# Shaping an antibody against an MDMPI C-terminal domain

A loop glutamate, met by three heavy-chain residues of the starting antibody, marks the binding site on this target, an MDMPI C-terminal domain-containing protein from Streptomyces. The binder is an antibody Fv, made of heavy and light variable domains. Nothing here is measured: all structures and effects on binding are computed predictions.

Target sequence: MPESGHTWQKAFKGEPIEAAHVRLWTRGRVKHLDAPLIADELFVAVLGSGAEVIEMTLSTAGKRIRLTASGPEPLPLINSHGPGWMLVSGLADRVGLTTDECGLWAQLGTVR

Starting design: VH: QVQLVQSGAEVKKPGASVKVSCKASGYTSTYYNIHWVRQAPGQGLEWMGRIYFKFGDTKYAPRLQDRVTMTRDTSTSTVYMELSSLRSEDTAVYYCARSYKNPMGYWGQGTTVTVSS VL: DVVMTQSPLSLPVTLGQPASISCKSSQSVQLRTGLNLLNWFQQRPGQSPRRLIYWASSRDSGVPDRFSGSGSGTDFTLKISRVEAEDVGVYYCMQSAHFPYTFGQGTRLEIK

Folding the sequences together gives this model.
């Protein structure tokens, strides 16, 4: 049986100013200190694809937190690997593309 | 304060090309799309394509993709739309529009292109 | 391409009376989160288009509250609760869920 948890989703405009709203939205839902920064960087990475709407998903299962940022189109490989993606890769336990390649996800909160 | 200012009207002969510019001002971010939309006299709106200013990536309407090219000059905050092999059916007002709170929130003043023999 | 069909194409209205414009899409414009990527534009005589509504029902800043949008999936409506003289013009719906973006044919609103 998969572990129970919470899932929150919200659509954000594909504009740089929305990154602050993504951080606040994340901070209001989980206590992990890196989660707001990681959510911001996922948002900005998808923003770099030219997405005009970006959907954020935040899921919890026990101590694990998964953040996903998705746009309406498959991400170009070059645009999905900007400087913010390198930061996310260093802070998160695991990162990857969604199955449809329209989004990026990061997983946090595992034991050291 | 965001403004999109387009180049002036053009008259062209069939078979020629036209290049319309759209300069963004009052705006410091490069993370935006510029869309191009045209309107033939007395008719509706047709989406032609968009360019993402930050990286120059383009998407074109399939009906036009063989004849349209969009480019940008980052030093002047200007995008260009070039349409080649002009026909009389290409006579229209050409608009640039920038995404703001979703696509096409700010619009340029329009550029009339007349194609006549 | 997604075909957007508006009705009516011509809409004479008496000042102060309500107006309603239908827009139907050949494919769903709804995202996974339930968000509908359907936009409404007004073009007054001699002017550039102006966006009124985004996400099917969200009014842009400065748009009077007599304008409202509704609908989901493939069926959408723009309503004007009391038509004023300044509302004369052509109204277009546009979907931004699928490339290429496509507009409806336009509805010409006139005061009779």
């Amino acid at each position: 049986m998969p572990e129970s948890g919470h899932t929150w989703q919200k659509a954000f405009k594909g504009e740089p100013i929305e990154a602050a709203h993504v951080r606040l939205w994340t901070r209001g839902r989980v206590k992990h200190l890196d989660a707001p920064l990681i959510a911001d960087e996922l948002f900005v990475a998808v923003l770099g694809s030219g997405a005009e709407v970006i959907e954020m998903t935040l899921s919890t299962a026990g101590k694990r937190i998964r953040l996903t940022a998705s746009g309406p189109e498959p991400l170009p490989l070059i645009n999905s690997h900007g400087p913010g993606w390198m930061l996310v890769s260093g802070l998160a336990d695991r990162v990857g593309l969604t199955t449809d390649e329209c989004g990026l996800w990061a997983q946090l909160g595992t034991v050291r | 304060q965001v403004q999109l200012v387009q180049s002036g009207a053009e008259v062209k002969k069939p078979g020629a090309s036209v290049k319309v510019s759209c300069k963004a001002s009052g705006y410091t971010s490069t993370y935006y799309n510029i869309h191009w939309v045209r309107q033939a006299p007395g008719q509706g709106l047709e989406w032609m394509g968009r360019i993402y200013f930050k990286f120059g990536d383009t998407k074109y309407a399939p009906r036009l993709q063989d004849r349209v090219t969009m480019t940008r000059d980052t030093s002047t905050s200007t995008v260009y739309m070039e349409l080649s092999s002009l026909r009389s059916e290409d006579t229209a007002v050409y608009y640039c529009a920038r995404s703001y709170k979703n696509p096409m929130g700010y619009w340029g003043q329009g550029t009339t292109v007349t194609v006549s023999s | 391409d997604v075909v957007m069909t508006q009705s009516p194409l011509s809409l004479p209205v008496t000042l102060g009376q309500p107006a309603s414009i239908s827009c139907k899409s050949s494919q769903s414009v709804q995202l996974r989160t339930g968000l509908n990527l359907l936009n409404w534009f007004q073009q007054r005589p001699g002017q550039s288009p102006r966006r009124l509504i985004y996400w099917a029902s969200s009014r842009d800043s400065g748009v009077p509250d007599r304008f409202s949008g509704s609908g989901s999936g493939t069926d959408f409506t723009l309503k004007i609760s009391r038509v004023e003289a300044e509302d004369v013009g052509v109204y277009y719906c546009m979907q931004s869920a699928h490339f290429p973006y496509t507009f409806g044919q336009g509805t010409r609103l006139e005061i009779k």

Binder residues carry H: for the heavy chain or L: for the light chain, and target residues have no prefix. Numbering is sequential along each chain. Each variant is made from, and compared with, the best design so far.

## 1. H:Y31V and H:F55L

Is complex formation with the target favoured or disfavoured by H:Y31V with H:F55L?

Prediction: Disfavoured, so the starting design stays. H:Tyr31 in CDR-H1 rests against Pro16 and Leu47, while H:Phe55 in CDR-H2 covers Gly48. The variant cannot be placed reliably on the target. Smaller aliphatic side chains may cover this helical surface less well than aromatic rings, but neither mutation can be blamed individually.

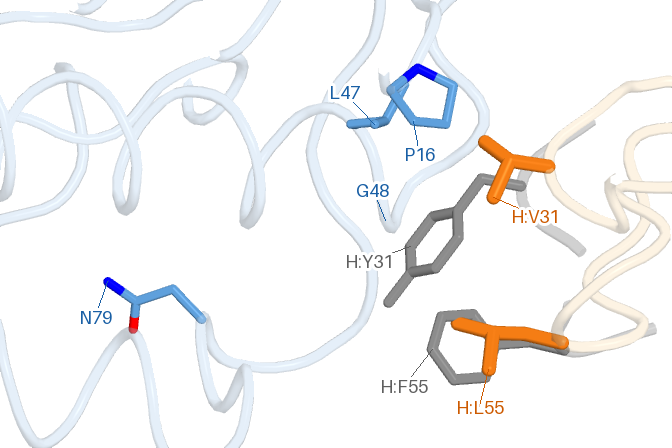
H:Y31V and H:F55L near Pro16, Leu47, Gly48 and Asn79, with old side chains in gray, new ones in orange and target residues in blue. The close-ups each come from a single predicted structure, whose polar contacts are dashed; only those that persist from model to model count as bonds in the text.

## 2. H:S29F and H:K101S

Do H:S29F and H:K101S reduce the binder's affinity for the target?

Prediction: No, affinity seems steady, and the pair is not adopted. H:Ser29 in CDR-H1 only grazes Pro16, and phenylalanine finds no lasting contact. In CDR-H3, H:Ser101 keeps the backbone hydrogen bond to Glu15 but lacks the lysine's packing against Lys13. Hydrogen bonds appear from H:Ser99 to Glu52 and from L:Tyr54 to Lys13, while L:Arg32 loses one to Ser70. The mutations could both be neutral, or they could cancel.

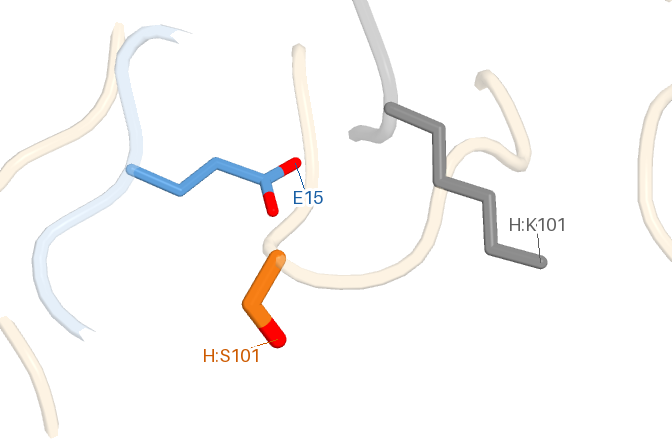
H:K101S beside Glu15, with the old binder laid onto the new pose.

## 3. H:S29W and H:K101E

Is the variant with H:S29W and H:K101E a weaker or stronger partner for the target?

Prediction: Weaker, it appears, and both mutations are dropped. No dependable binding geometry emerges, so any explanation is tentative. Glutamate at H:101 would bring a negative charge close to Glu15, and tryptophan may be too bulky for the rim position that H:Ser29 occupies.

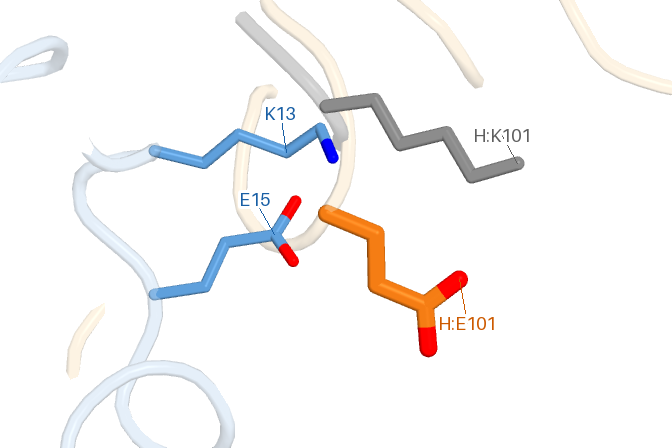
H:K101E with Lys13 and Glu15, the variant laid onto the earlier design's pose.

## 4. H:K101S

Is complex formation favoured or disfavoured by H:K101S alone?

Prediction: Favoured, making this the best design so far. The backbone hydrogen bond to Glu15 survives, framework residue L:Tyr54 gains one to Lys13, and L:Arg32 loses its bond to Ser70. Removing a positive charge beside Lys13 plausibly relieves repulsion. The comparison with variant 2 suggests that H:S29F cancels this benefit.

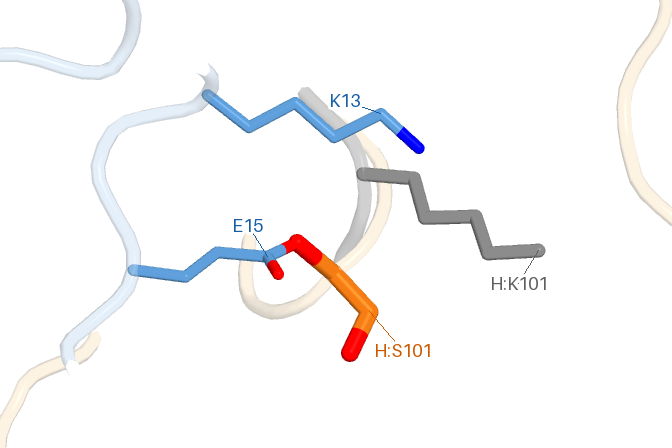
H:K101S with Lys13 and Glu15.

## 5. H:D57L and L:L35P

Do H:D57L and L:L35P reduce the binder's affinity?

Prediction: No, affinity seems to increase, and both are carried forward. In CDR-H2, H:Asp57 hardly reaches Pro76, whereas leucine settles against Ser49. In CDR-L1, L:Pro35 touches Ala11 just as the leucine does.

Nearby, L:Leu31 gains packing against Val53 and Pro72, and L:Arg32 picks up a salt bridge to Glu55 also seen in the starting design. L:Thr33 loses its packing against Gln9 and a hydrogen bond to Glu55, and H:Tyr52 leaves Ser49. Added nonpolar contact or a stiffer light-chain loop could explain the gain, but their shares are unknown.

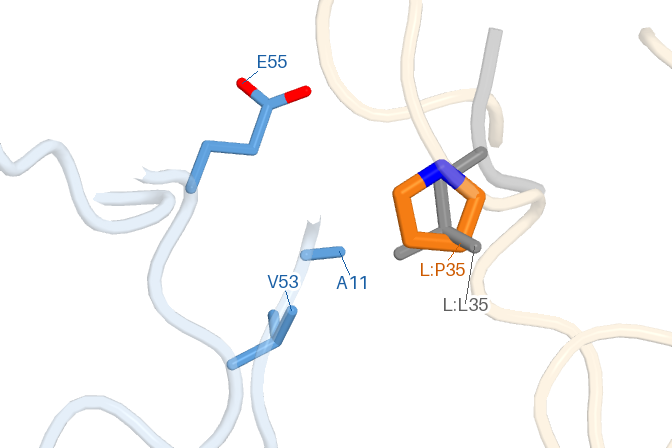
L:L35P with Ala11, Val53 and Glu55.

## 6. H:N33R and H:Y52A

Is the variant with H:N33R and H:Y52A a weaker or stronger partner?

Prediction: Stronger, it appears, and it becomes the best design so far. H:Asn33 in CDR-H1 hydrogen-bonds to Glu52 and the Gly50 backbone. Arginine lies against both residues, forms a salt bridge with Glu52 and bonds to the Gly14 backbone.

In CDR-H2, alanine gives up the tyrosine's hydrogen bond to the Leu47 backbone and its packing against Gly48, and only brushes Gly50. H:Tyr31 meanwhile extends its contacts to Val44 and Gly48. The new charge pair, the freed space or both could be responsible.

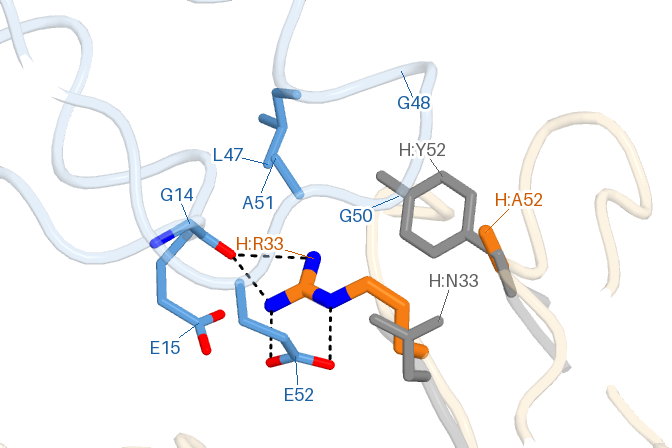
H:N33R and H:Y52A with Gly14, Leu47, Gly48, Gly50 and Glu52.

## 7. L:L31K

Is complex formation favoured or disfavoured by L:L31K?

Prediction: Disfavoured, so leucine stays. L:Leu31 in CDR-L1 sits against Val53, Glu55 and Pro72. Lysine keeps only Pro72, adding a hydrogen bond to its backbone. L:Thr33 regains a hydrogen bond to Glu55 and L:Pro35 reaches Val53, yet these apparently fail to replace leucine's branched, nonpolar surface. An acidic neighbour does not guarantee that a positive charge helps.

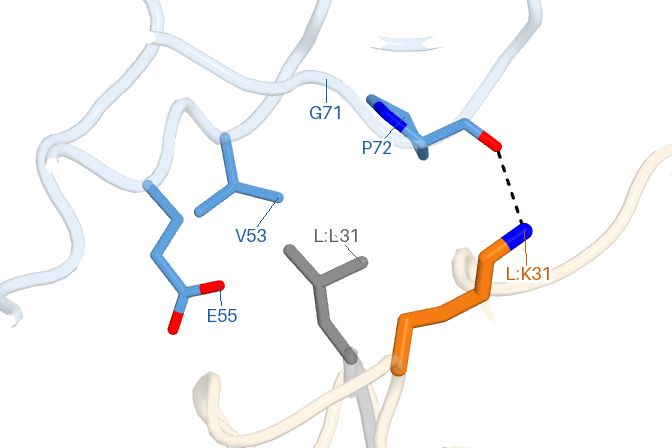
L:L31K with Val53, Glu55, Gly71 and Pro72.

## 8. H:R33N

Does H:R33N reduce the binder's affinity?

Prediction: No, affinity seems steady, and the best design so far keeps arginine. Asparagine gives up the Glu52 salt bridge and the bond to Gly14, but hydrogen-bonds to Glu52 and the Gly50 backbone. A neutral hydrogen-bond donor thus seems sufficient. Because H:Ala52 is still present, this points to H:Y52A as the likelier source of the gain in variant 6.

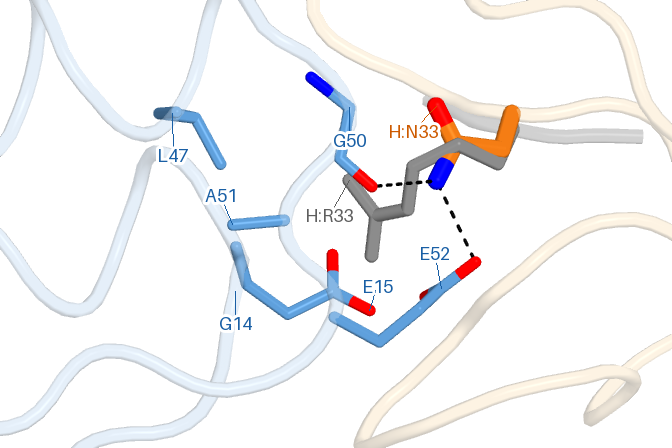
H:R33N with Gly14, Glu15, Gly50 and Glu52.

## 9. L:L37W

Is the L:L37W variant a weaker or stronger partner?

Prediction: Much weaker, it appears, and it is set aside. L:Leu37 in CDR-L1 makes a hydrophobic contact with Val53, on a target strand. With tryptophan, the binder's position on the target becomes uncertain. The large double ring probably does not fit a space that suits leucine.

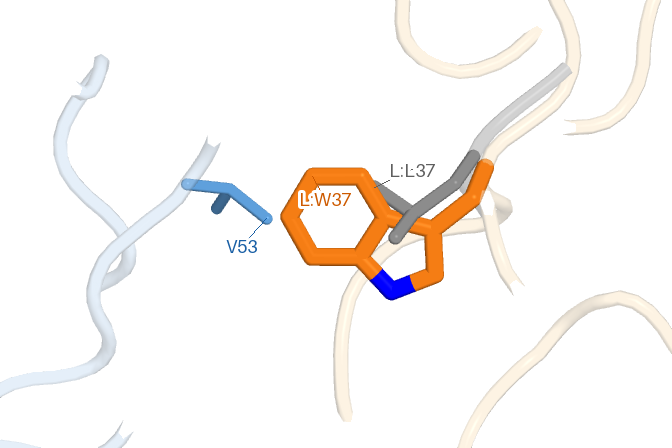
L:L37W beside Val53, the variant laid onto the earlier design's pose.

## 10. L:P35F and L:F99Y

Is complex formation favoured or disfavoured by L:P35F with L:F99Y?

Prediction: Strongly disfavoured, and neither is kept. Before the change, L:Pro35 touches Ala11 and L:Phe99 in CDR-L3 lies against Glu73. The variant's complex is too uncertain to read contacts from. Phenylalanine might crowd Ala11 or reshape CDR-L1, and the tyrosine hydroxyl might be poorly accommodated, but the two effects cannot be separated.

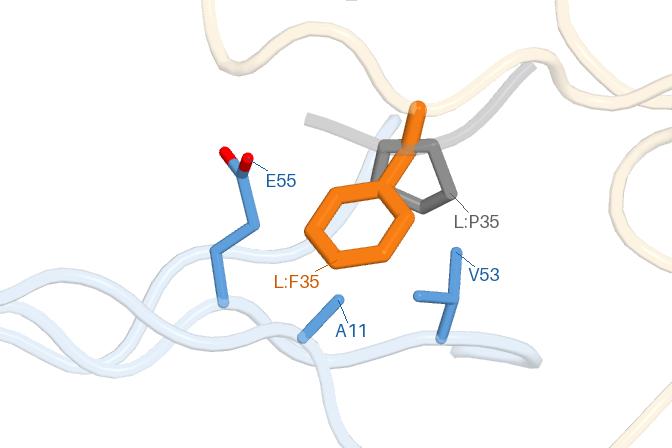
L:P35F with Ala11, Val53 and Glu55, the variant laid onto the earlier design's pose.

## 11. L:R32H

Does L:R32H reduce the binder's affinity?

Prediction: Yes, affinity seems to decrease, so arginine remains. L:Arg32 in CDR-L1 forms a salt bridge with Glu55 and hydrogen-bonds to the backbones of Ser70 and Gly71. Histidine manages only a hydrogen bond to Glu55, and L:Leu31 also loses contact with that residue. Shorter and mostly uncharged, histidine probably cannot link the acid to the neighbouring backbone as arginine does.

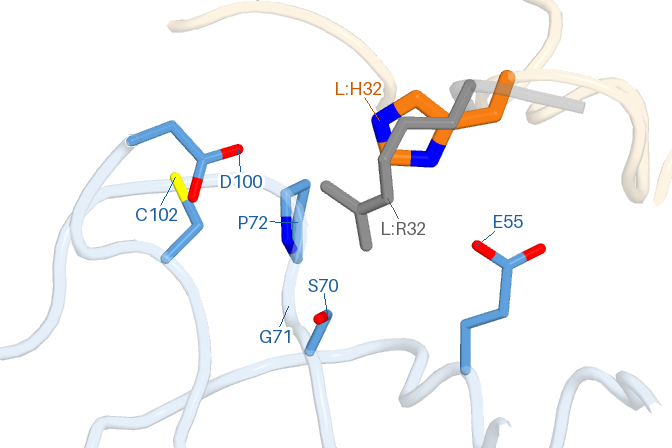
L:R32H with Glu55, Ser70, Gly71, Pro72 and Asp100.

## 12. H:R33Y

Is the H:R33Y variant a weaker or stronger partner?

Prediction: Far weaker, it appears, and it is not retained. The mutation removes the arginine that engages Gly14, Gly50 and Glu52, and no trustworthy arrangement of the complex results. Lost charge is an unlikely explanation by itself, since asparagine is tolerated. More plausibly, a rigid ring fits badly against this target loop.

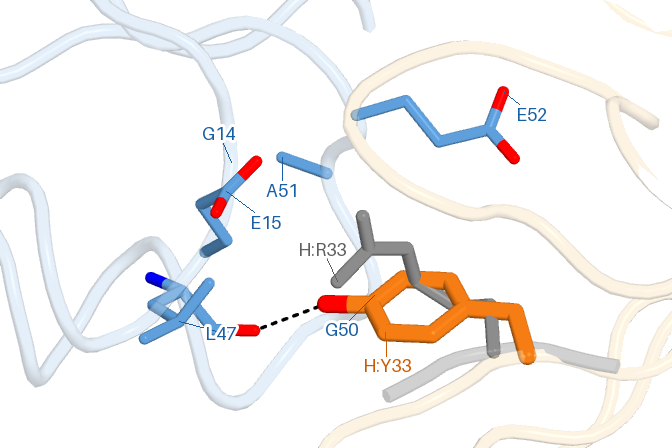
H:R33Y with Gly14, Gly50 and Glu52, the variant laid onto the earlier design's pose.

## 13. H:R33E and H:Y100N

Is complex formation favoured or disfavoured by H:R33E with H:Y100N?

Prediction: Heavily disfavoured, leaving the best design so far unchanged. H:Glu33 still touches Gly50 but lacks the arginine's links to Glu52 and Gly14. In CDR-H3, H:Tyr100 merely skims Glu15, and asparagine is similarly marginal beside Gly14 and Glu15. Repulsion between H:Glu33 and Glu52 is a likely cause, though losing the tyrosine may contribute.

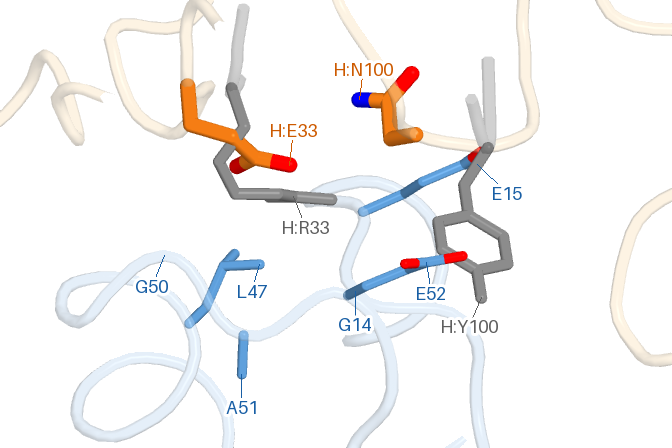
H:R33E and H:Y100N with Gly14, Glu15, Gly50 and Glu52.

## 14. H:N102G

Does H:N102G reduce the binder's affinity?

Prediction: No, affinity seems to increase, and the mutation is kept. H:Asn102 in CDR-H3 has only faint contact with Lys13, and glycine only faint contact with Glu15 and Glu52. Elsewhere, Glu55 loses packing from L:Leu31 and a backbone hydrogen bond from L:Gly34. These contacts do not explain the gain. Glycine may let the loop adopt a less strained shape.

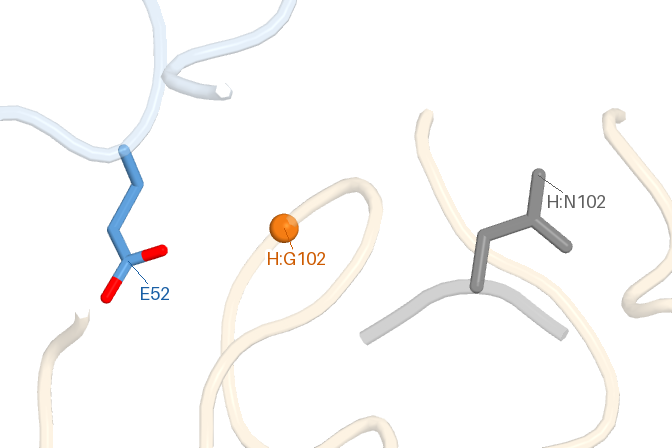
H:N102G beside Glu52, with the old binder laid onto the new pose.

## The resulting design

Variant 14 is the best design overall and is predicted to be a far better partner than the start. It carries H:N33R, H:Y52A, H:D57L, H:K101S, H:N102G and L:L35P, and its interface is modelled with confidence.

Final design: VH: QVQLVQSGAEVKKPGASVKVSCKASGYTSTYYRIHWVRQAPGQGLEWMGRIAFKFGLTKYAPRLQDRVTMTRDTSTSTVYMELSSLRSEDTAVYYCARSYSGPMGYWGQGTTVTVSS VL: DVVMTQSPLSLPVTLGQPASISCKSSQSVQLRTGPNLLNWFQQRPGQSPRRLIYWASSRDSGVPDRFSGSGSGTDFTLKISRVEAEDVGVYYCMQSAHFPYTFGQGTRLEIK

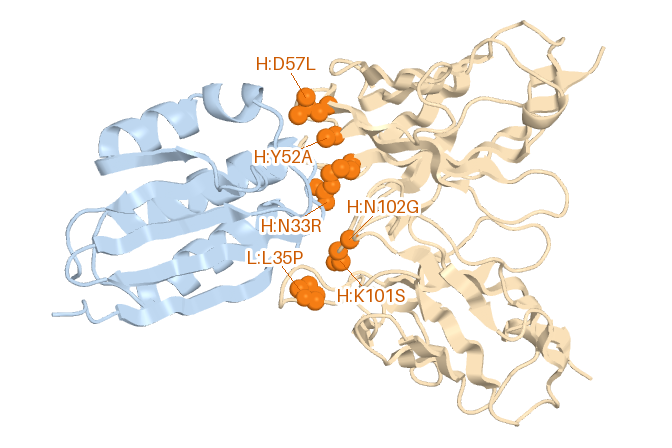
The whole final complex, with the target in pale blue, the binder in pale orange and side chains that differ from the start as orange spheres.

## What does this target want from a binder?

The predictions favour hydrogen-bond donors around the target's glutamates. Glu52 is held by H:Arg33, H:His35 and H:Ser99, with H:Pro103 alongside. H:Arg33 also pairs with Glu15 in the final model, although asparagine does about as well in variant 8. At Glu55, the long, charged L:Arg32 is preferred to histidine.

Around these polar contacts, they favour well-fitted hydrophobic side chains: leucines at L:31 and L:37 against Val53, and the aromatic pair H:Tyr31 and H:Phe55 on the helical surface. L:Trp55 covers Ala11 to Lys13 and Val53, though no variant tests it. H:Leu57 and L:Pro35 help as a pair, and small residues appear to suit H:52, H:101 and H:102.

The predictions argue against tyrosine at H:33, tryptophan at L:37 and lysine at L:31 or H:101. Paired mutations also warn, less specifically, against glutamate at H:33 or H:101, bulky rings at H:29, and L:Phe35 combined with L:Tyr99.